Designing a nanobody against ribosomal protein S12p methylthiotransferase

This site on the ribosomal protein S12p methylthiotransferase of Enterobacteriaceae mixes greasy side chains with acidic and basic ones. A binder must cover the nonpolar surface without stranding charges away from water or a partner. Plausible as they may be, all structures and binding effects here are computed predictions, not measurements.

Target sequence: MSNVTPQPKIGFVSLGCPKNLVDSERILTELRTEGYDVVPSYDNADMVIVNTCGFIDSAVQESLEAIGEALKENGKVIVTGCLGAKEDQIREVHPKVLEITGPHSYETGAGTRPPLRAEA

Starting nanobody: QVQLQESGGGLVQPGGSLRLSCAASGLNAIRLRDSWYRQAPGKERELVATTSLLSGEGQYADSVKGRFTISRDNAKNTVSLQMNSLKPEDTAVYYCNLEAIRRGETYDYWGQGTQVTVSS

A model of the two together, with the target as the first chain:
């Protein structure tokens, strides 16, 4: 039996506000440089990144709907972008979001977590 | 079981340097967050440095800023901590921690620790 494992896949969904184009290209370049296979969909991805926009109310709703669709299809969703700064709002609507990233992730908690159990 | 393996610890004089490495050979995963913690005898484990998938800059405890640098090399499946200008107060067991996604599941891996001793 082959021991070859496919490269981890990250689904990347960027909402259509114009300023997301530059952010999306930068993020995609960084992910590919790190060795990940980046795909434009939720299917068969190990996780999904939703790059959100939150400058106006309709963009906020579109962002929350996209996060919901990603969670339904994949279950491992990281949210970034403009709406990411509204972590409380996102977690209230979508408590299953795996991570919401911003410019300051160091302050997410003191390191008192017990070790996870090893893989079976 | 999958565990992280630290290396590079040892005895060093004040003002010296060490480079710690943390390896998970063969682990094919999306690295969400890499962290280094340390624990001195009789003290609680404390976060020293962290870096995450979408935030490429490292973040550091105040006591080590400007002296320590965290870095990742996904091709080698390693994370490193460069420790410069070491002080006796840096004496501790250092642990690496990896939060990762593997085959669509979330895992939290810990190493067994490596001793760093800064003494004349």
């Amino acid at each position: 039996m082959s021991n070859v494992t496919p490269q981890p896949k990250i689904g990347f969904v960027s909402l259509g506000c114009p300023k997301n184009l530059v952010d999306s290209e930068r993020i995609l370049t960084e992910l590919r440089t790190e060795g990940y296979d980046v795909v434009p969909s939720y299917d068969n991805a190990d996780m999904v990144i939703v790059n959100t926009c939150g400058f106006i109310d309709s963009a906020v709703q579109e962002s929350l709907e996209a996060i919901g669709e990603a969670l339904k299809e994949n279950g491992k969703v990281i949210v970034t972008g403009c709406l990411g700064a509204k972590e409380d709002q996102i977690r209230e609507v979508h408590p299953k979001v795996l991570e919401i990233t911003g410019p300051h992730s160091y302050e997410t908690g003191a390191g008192t977590r017990p070790p996870l159990r090893a893989e079976a | 079981q999958v565990q992280l393996q630290e290396s590079g610890g040892g005895l060093v004089q004040p003002g010296g340097s060490l480079r710690l490495s943390c390896a998970a050979s063969g682990l094919n995963a999306i690295r969400l967050r890499d962290s280094w913690y340390r624990q001195a005898p009789g003290k609680e484990r404390e976060l020293v440095a962290t870096t995450s998938l979408l935030s490429g800059e490292g973040q550091y405890a105040d006591s080590v800023k400007g002296r320590f640098t965290i870095s990742r090399d996904n091709a080698k499946n390693t994370v490193s901590l460069q420790m410069n200008s070491l002080k006796p107060e840096d004496t501790a067991v250092y642990y690496c921690n990896l939060e990762a996604i593997r085959r669509g599941e979330t895992y939290d891996y810990w190493g067994q620790g490596t001793q760093v001793t800064v003494s004349s």

Numbering runs sequentially along each chain rather than by an antibody scheme, and mutations are always in the binder. At the start, the binder's CDR1 loop rests I30 against target P8, I10, Y36 and M47, and pairs R33 with target E99. In CDR2, L53 meets target L31, Y36 and M47, while L54 meets target I49, T80 and T101. CDR3 reaches target D46, M47 and K76. Each variant is compared with the working design, the best so far.

1. If we introduce L54Y/N97Q/Y107L, does predicted binding go down? Yes, it drops sharply. The variant has no reliable placement on the target. Binder N97 and Y107, in CDR3, had no steady contacts, whereas L54 lay against target I49, T80 and T101. A bulky tyrosine may not fit there, though the mutations cannot be separated.

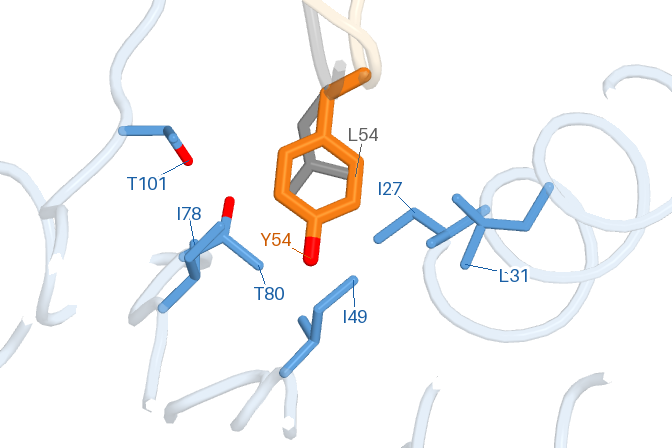
L54Y near target I49, T80 and T101, with the variant laid onto the earlier pose; close-ups show old side chains gray, new ones orange and target residues blue. Dashes in these pictures mark polar contacts in a single prediction; the description keeps to bonds found in a majority of the models.

2. What happens to binding in the R33V/L54P variant? It likely falls a long way. No convincing complex emerges. Valine cannot replace binder R33's salt bridge to target E99, and proline shortens the side chain at 54 while constraining the CDR2 backbone. Either could be responsible.

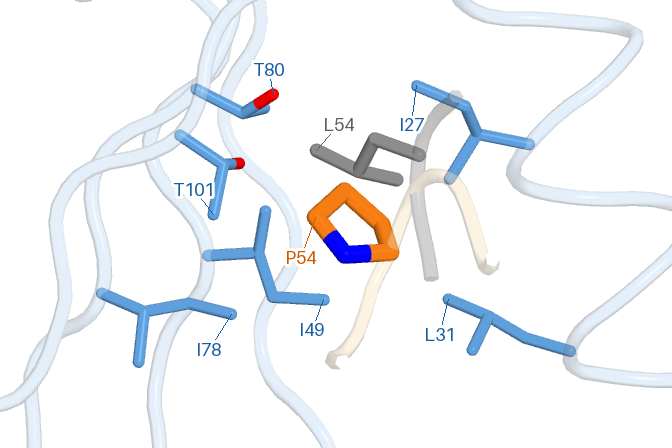
L54P near target I49, T80 and T101.

3. Is L54Y/E99Y predicted to bind worse than the working design? Yes, much worse. Its position on the target is uncertain. The binder's own E99, in CDR3, had no steady contact, so suspicion returns to tyrosine at 54, although its effect is still not isolated.

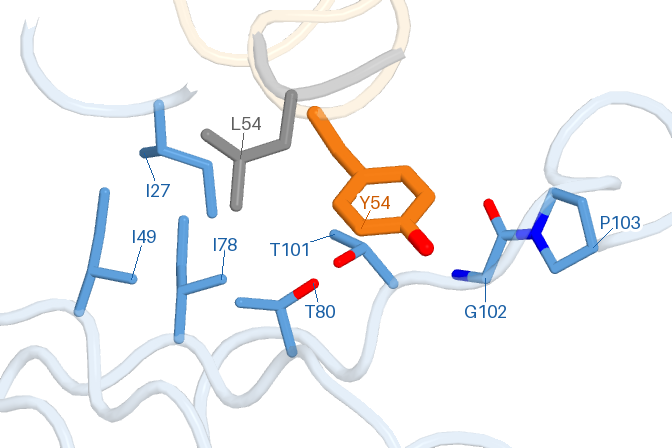
L54Y near target I49, T80 and T101, with the variant laid onto the earlier pose.

4. What does I30V/D108N do to target engagement? Probably little. Valine keeps target I10, Y36 and M47 but no longer reaches P8, and the shifted pose separates binder I101 from target D46. Position 108 in CDR3 makes no steady contact either way. A smaller branched side chain seems tolerable at 30, but the working design stays unchanged.

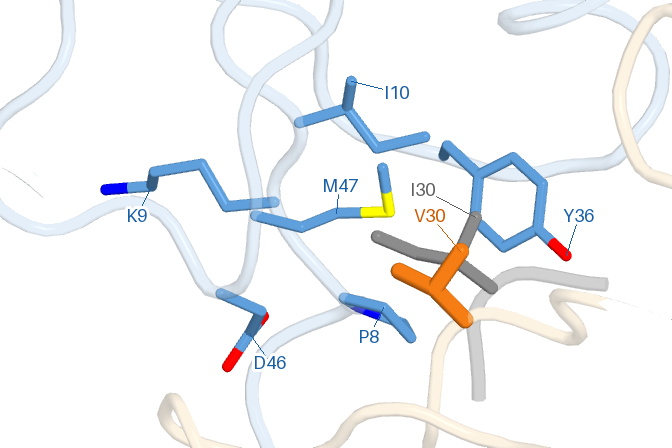
I30V among target P8, I10, Y36 and M47.

5. What is the expected binding outcome of L54I/E99S/D108G? Probably diminished binding. The model cannot place this variant with confidence. Of the mutated residues, only binder L54 had steady target contacts. Isoleucine is equally greasy but branches nearer the backbone, so shape may matter, unless the CDR3 mutations are to blame.

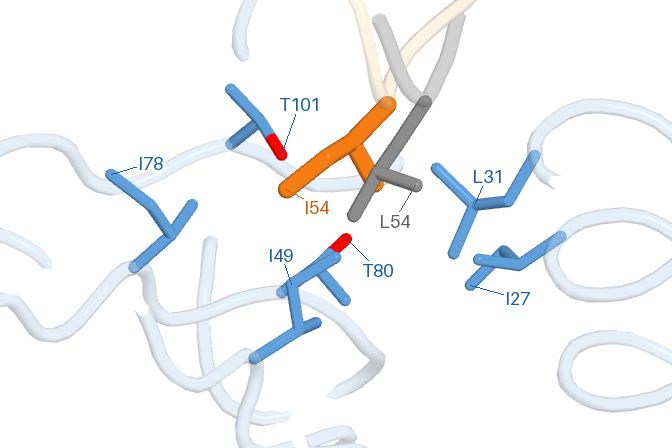
L54I near target I49, T80 and T101.

6. Is S52R/G56L likely to make the binder stickier? Yes, likely stickier. Neither CDR2 position had a steady contact before. Now R52 forms a salt bridge with target E99 and leans on T101, while L56 touches target P103. As the pose shifts, binder L54 gains target I27 and L31, and the L53 backbone hydrogen-bonds to target T101, though binder Q59 loses its bond to target Y106. Charge pairing and added nonpolar contact may both help. This becomes the working design.

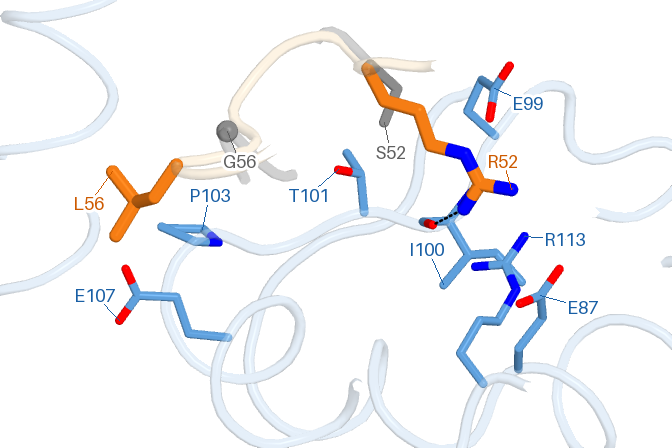
S52R and G56L near target E99, T101 and P103, with the old binder laid onto the new pose.

7. If we introduce L56E/I101V/G104A, does predicted binding go down? No, it holds steady. E56 still touches target P103. In CDR3, V101 keeps target M47 and K76 but loses D46, while A104 keeps a backbone bond to D46 and loses the one to K76. Binder L32 gains target L98 and E99, perhaps offsetting the losses. These mutations are not kept.

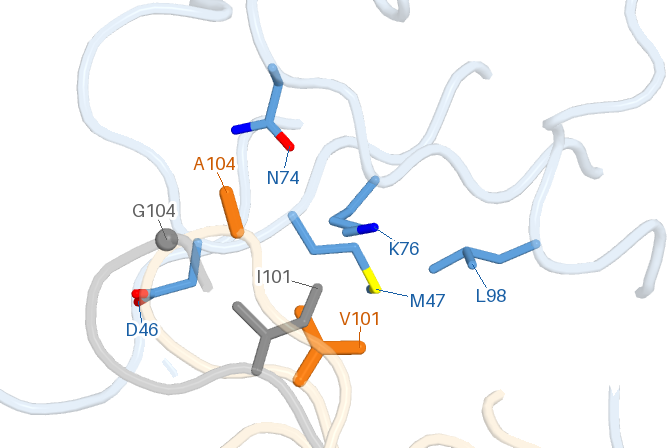
I101V and G104A near target D46, M47 and K76.

8. What happens to binding in the E99Y/E105Y variant? It likely drops steeply. No dependable pose is found. Binder E99 sat near target E99, so removing that like charge might seem helpful, while binder E105 only grazed target K76. The contacts do not explain the loss; the added rings might disturb CDR3's shape.

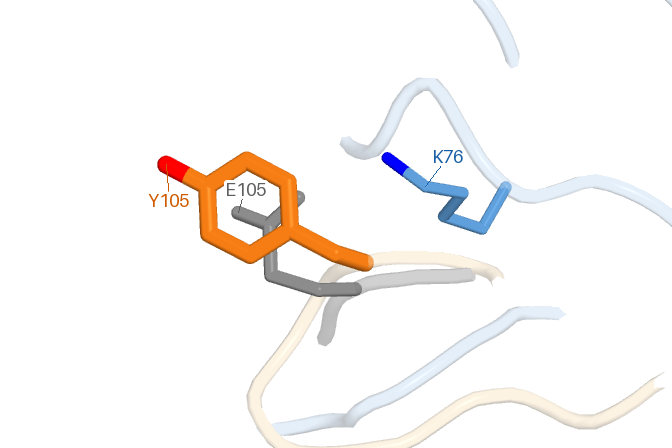
E105Y near target K76, with the variant laid onto the earlier pose.

9. Is N97R/T106E predicted to bind worse than the working design? No, it is predicted to bind better. Binder T106 only brushed target K76 and L98; glutamate rests against both and forms a salt bridge with K76. R97 has no steady contact. The pose shifts, pairing framework R72 with target E34 and setting binder L53 against target L31 and Y36, while CDR2 loses contacts with target T101 and I27. The new charge pairs plausibly contribute, and both mutations carry forward.

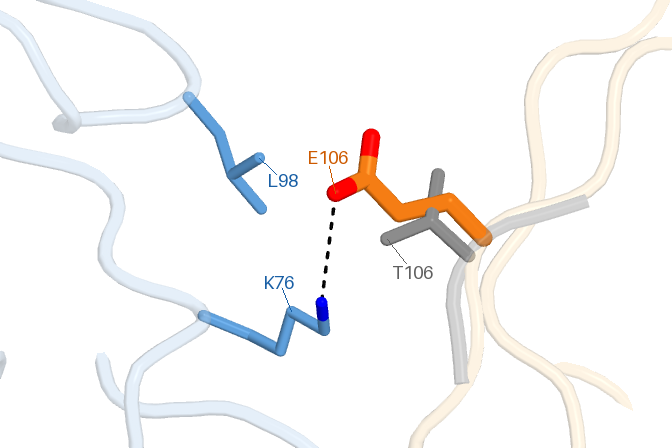
T106E beside target K76 and L98.

10. What does I30F/L32Y/L53G do to target engagement? Probably far weaker engagement. The variant finds no trustworthy pose. Binder I30, L32 and L53 all touched target M47, with I30 and L53 also covering Y36. Larger rings in CDR1 could crowd this nonpolar patch, while glycine in CDR2 could leave a gap.

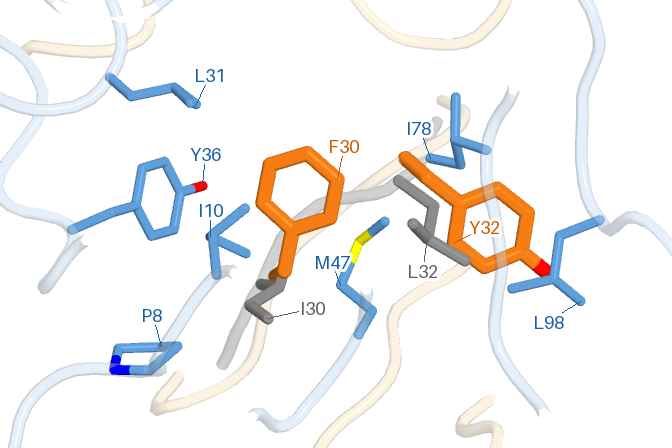
I30F and L32Y near target P8, I10, Y36 and M47.

11. What is the expected binding outcome of R33H/Q59N/G104E? Probably unchanged binding. H33 trades the salt bridge with target E99 for a hydrogen bond and also touches target R113. E104 keeps the backbone bond to target D46 and adds a hydrogen bond to target N74, while position 59 stays without a steady partner. Gains and losses may cancel, and the working design stands.

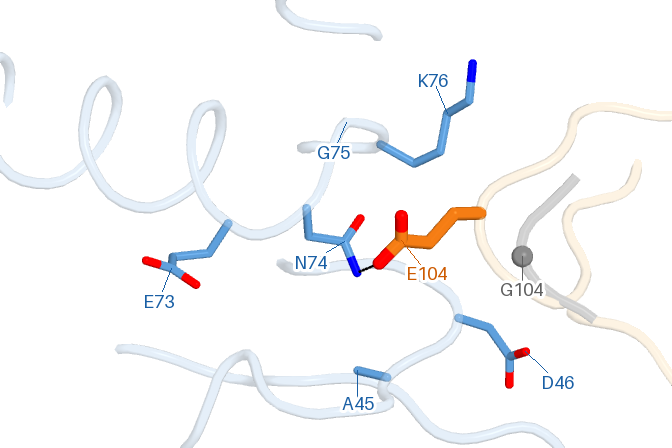
G104E near target D46 and N74.

12. Is T50D/L54N/G104S likely to make the binder stickier? No, likely much less sticky. N54 hydrogen-bonds to target T80 and T101 but gives up leucine's contact with I49. Binder L53 loses target L31 and Y36, and binder R72 loses its salt bridge to target E34. S104 retains the backbone bond to target D46, and D50 in CDR2 has no steady contact. New hydrogen bonds seem not to repay the lost contacts.

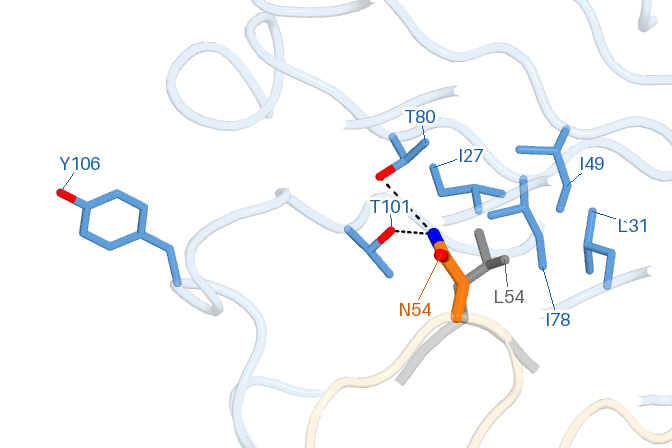
L54N near target I49, T80 and T101.

13. If we introduce R52Y/I101M/R103K, does predicted binding go down? Yes, it drops. Y52 removes a like-charge approach to target R113 and hydrogen-bonds to its backbone, but forfeits the salt bridge to target E99. M101 and K103 keep their predecessors' contacts, while binder E106 fits less closely against target K76. The missing salt bridge is a plausible cause, though not an isolated one.

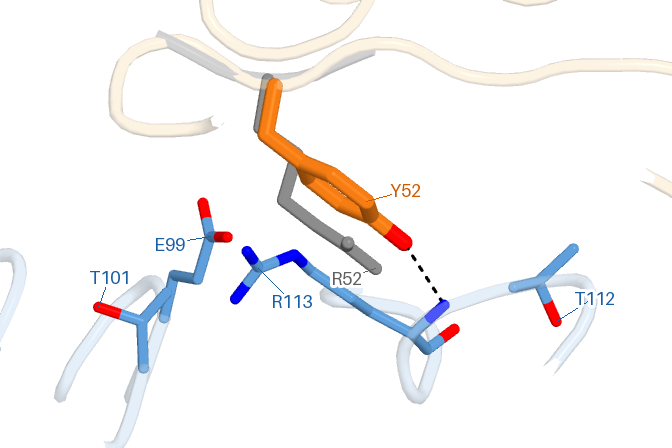
R52Y near target E99 and R113.

14. What happens to binding in the L53N/L54K/R97L variant? It likely goes down heavily. No credible arrangement is found. Binder L53 and L54 covered target L31, Y36, M47, I49 and T80, a largely nonpolar surface that should poorly suit an amide and a charge. Binder R97 had no steady contact, though an indirect role remains possible.

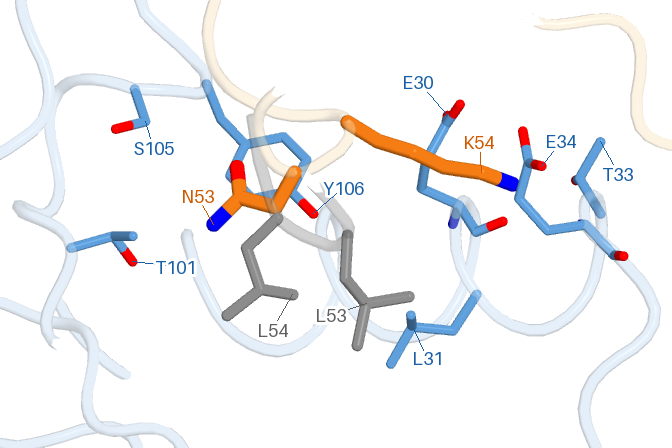
L53N and L54K near target E30, L31, E34 and T101, with the variant laid onto the earlier pose.

15. Is L56G/E57G/G104R predicted to bind worse than the working design? No, the prediction improves. Binder G104 offered only a backbone bond to target D46. Arginine keeps it, lies against target D43, D46 and N74, and hydrogen-bonds to the backbones of target Y42, D43 and E73. A long, positive donor should suit these acidic surroundings. In CDR2, previously unengaged positions 56 and 57 now skim target S105, Y106 and G109, so the glycines may help too. Binder L47 gains target P115 and binder L54 gains I27 and L31, while L53 loses L31 and Y36 and L54 loses T80. This becomes the working design.

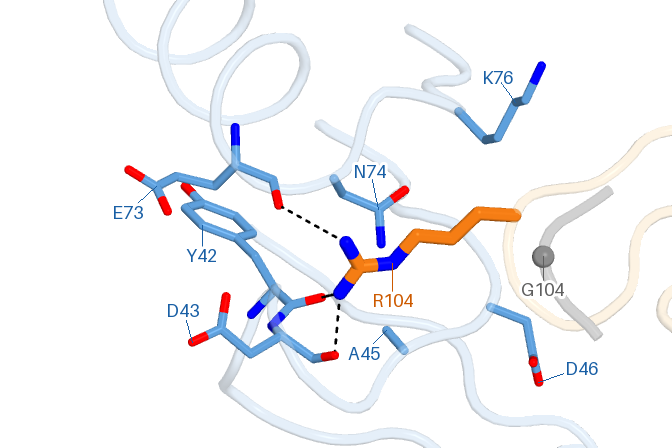
G104R among target Y42, D43, D46, E73 and N74.

16. What does A29F/R104N do to target engagement? Probably much weaker engagement. The pose becomes unreliable. Asparagine lacks arginine's reach and charge near target D43, D46 and E73. Yet earlier designs held a pose with small residues at 104, so phenylalanine may share the blame by crowding CDR1, where A29 only grazed target P8 and Y36.

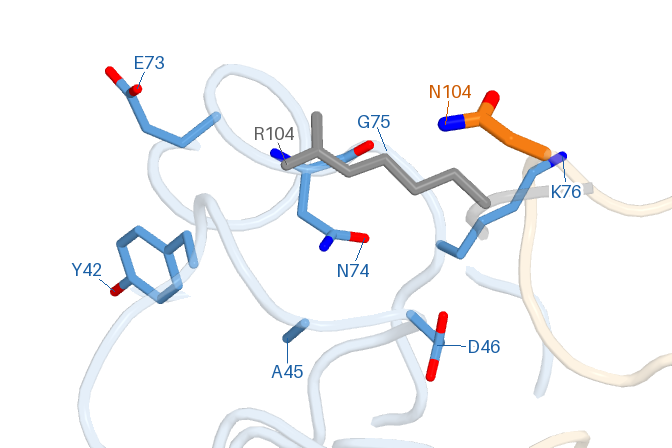
R104N near target Y42, D46, E73 and N74, with the variant laid onto the earlier pose.

17. What is the expected binding outcome of A29W/L53V? Probably diminished binding. Despite its size, W29 still only brushes target P8 and Y36. V53 loses leucine's contact with target M47 and merely skims E30, L31, Y36 and I78. The shifted binder gains contacts with target T80 and E34 but loses others with P6, L31 and P115. Valine may be too short here. The working design is retained.

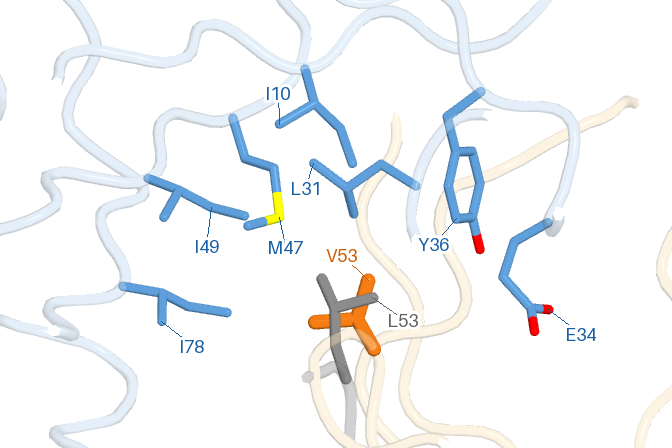
L53V near target L31, Y36, M47 and I78.

The best design overall is variant 15, which differs from the start by S52R/E57G/N97R/G104R/T106E, position 56 having returned to glycine. It is predicted to bind far better than the starting nanobody, with moderate confidence in the modelled interface.

Final sequence: QVQLQESGGGLVQPGGSLRLSCAASGLNAIRLRDSWYRQAPGKERELVATTRLLSGGGQYADSVKGRFTISRDNAKNTVSLQMNSLKPEDTAVYYCRLEAIRRREEYDYWGQGTQVTVSS

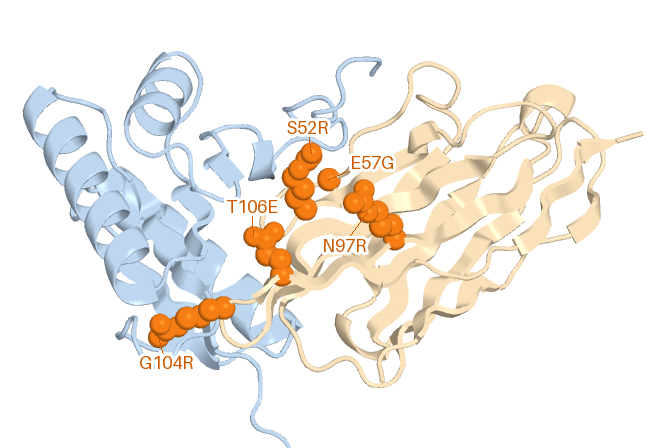
The whole final complex, with the target pale blue, the binder pale orange and side chains that differ from the start as orange spheres.

For this target, the predictions favor a nonpolar center with matched charges around it. Binder positions 30, 32, 53 and 101 suit aliphatic side chains against target I10, Y36, M47, I78 and L98, and valine appears tolerable at 30 and 101. Leucine is favored at 54, facing target I27, L31 and I49: every variant replacing it fares worse, although each carries other mutations.

Around that center, the predictions favor arginine at binder 52 for target E99, supported by arginine or perhaps histidine at 33. They also favor arginine at binder 104 for the target's D43 and D46 region, and glutamate at binder 106 for target K76. They argue against polar or shortened residues at binder 53 and 54 and, less certainly, against aromatic rings at binder 29, 30, 32, 52, 54, 99 and 105.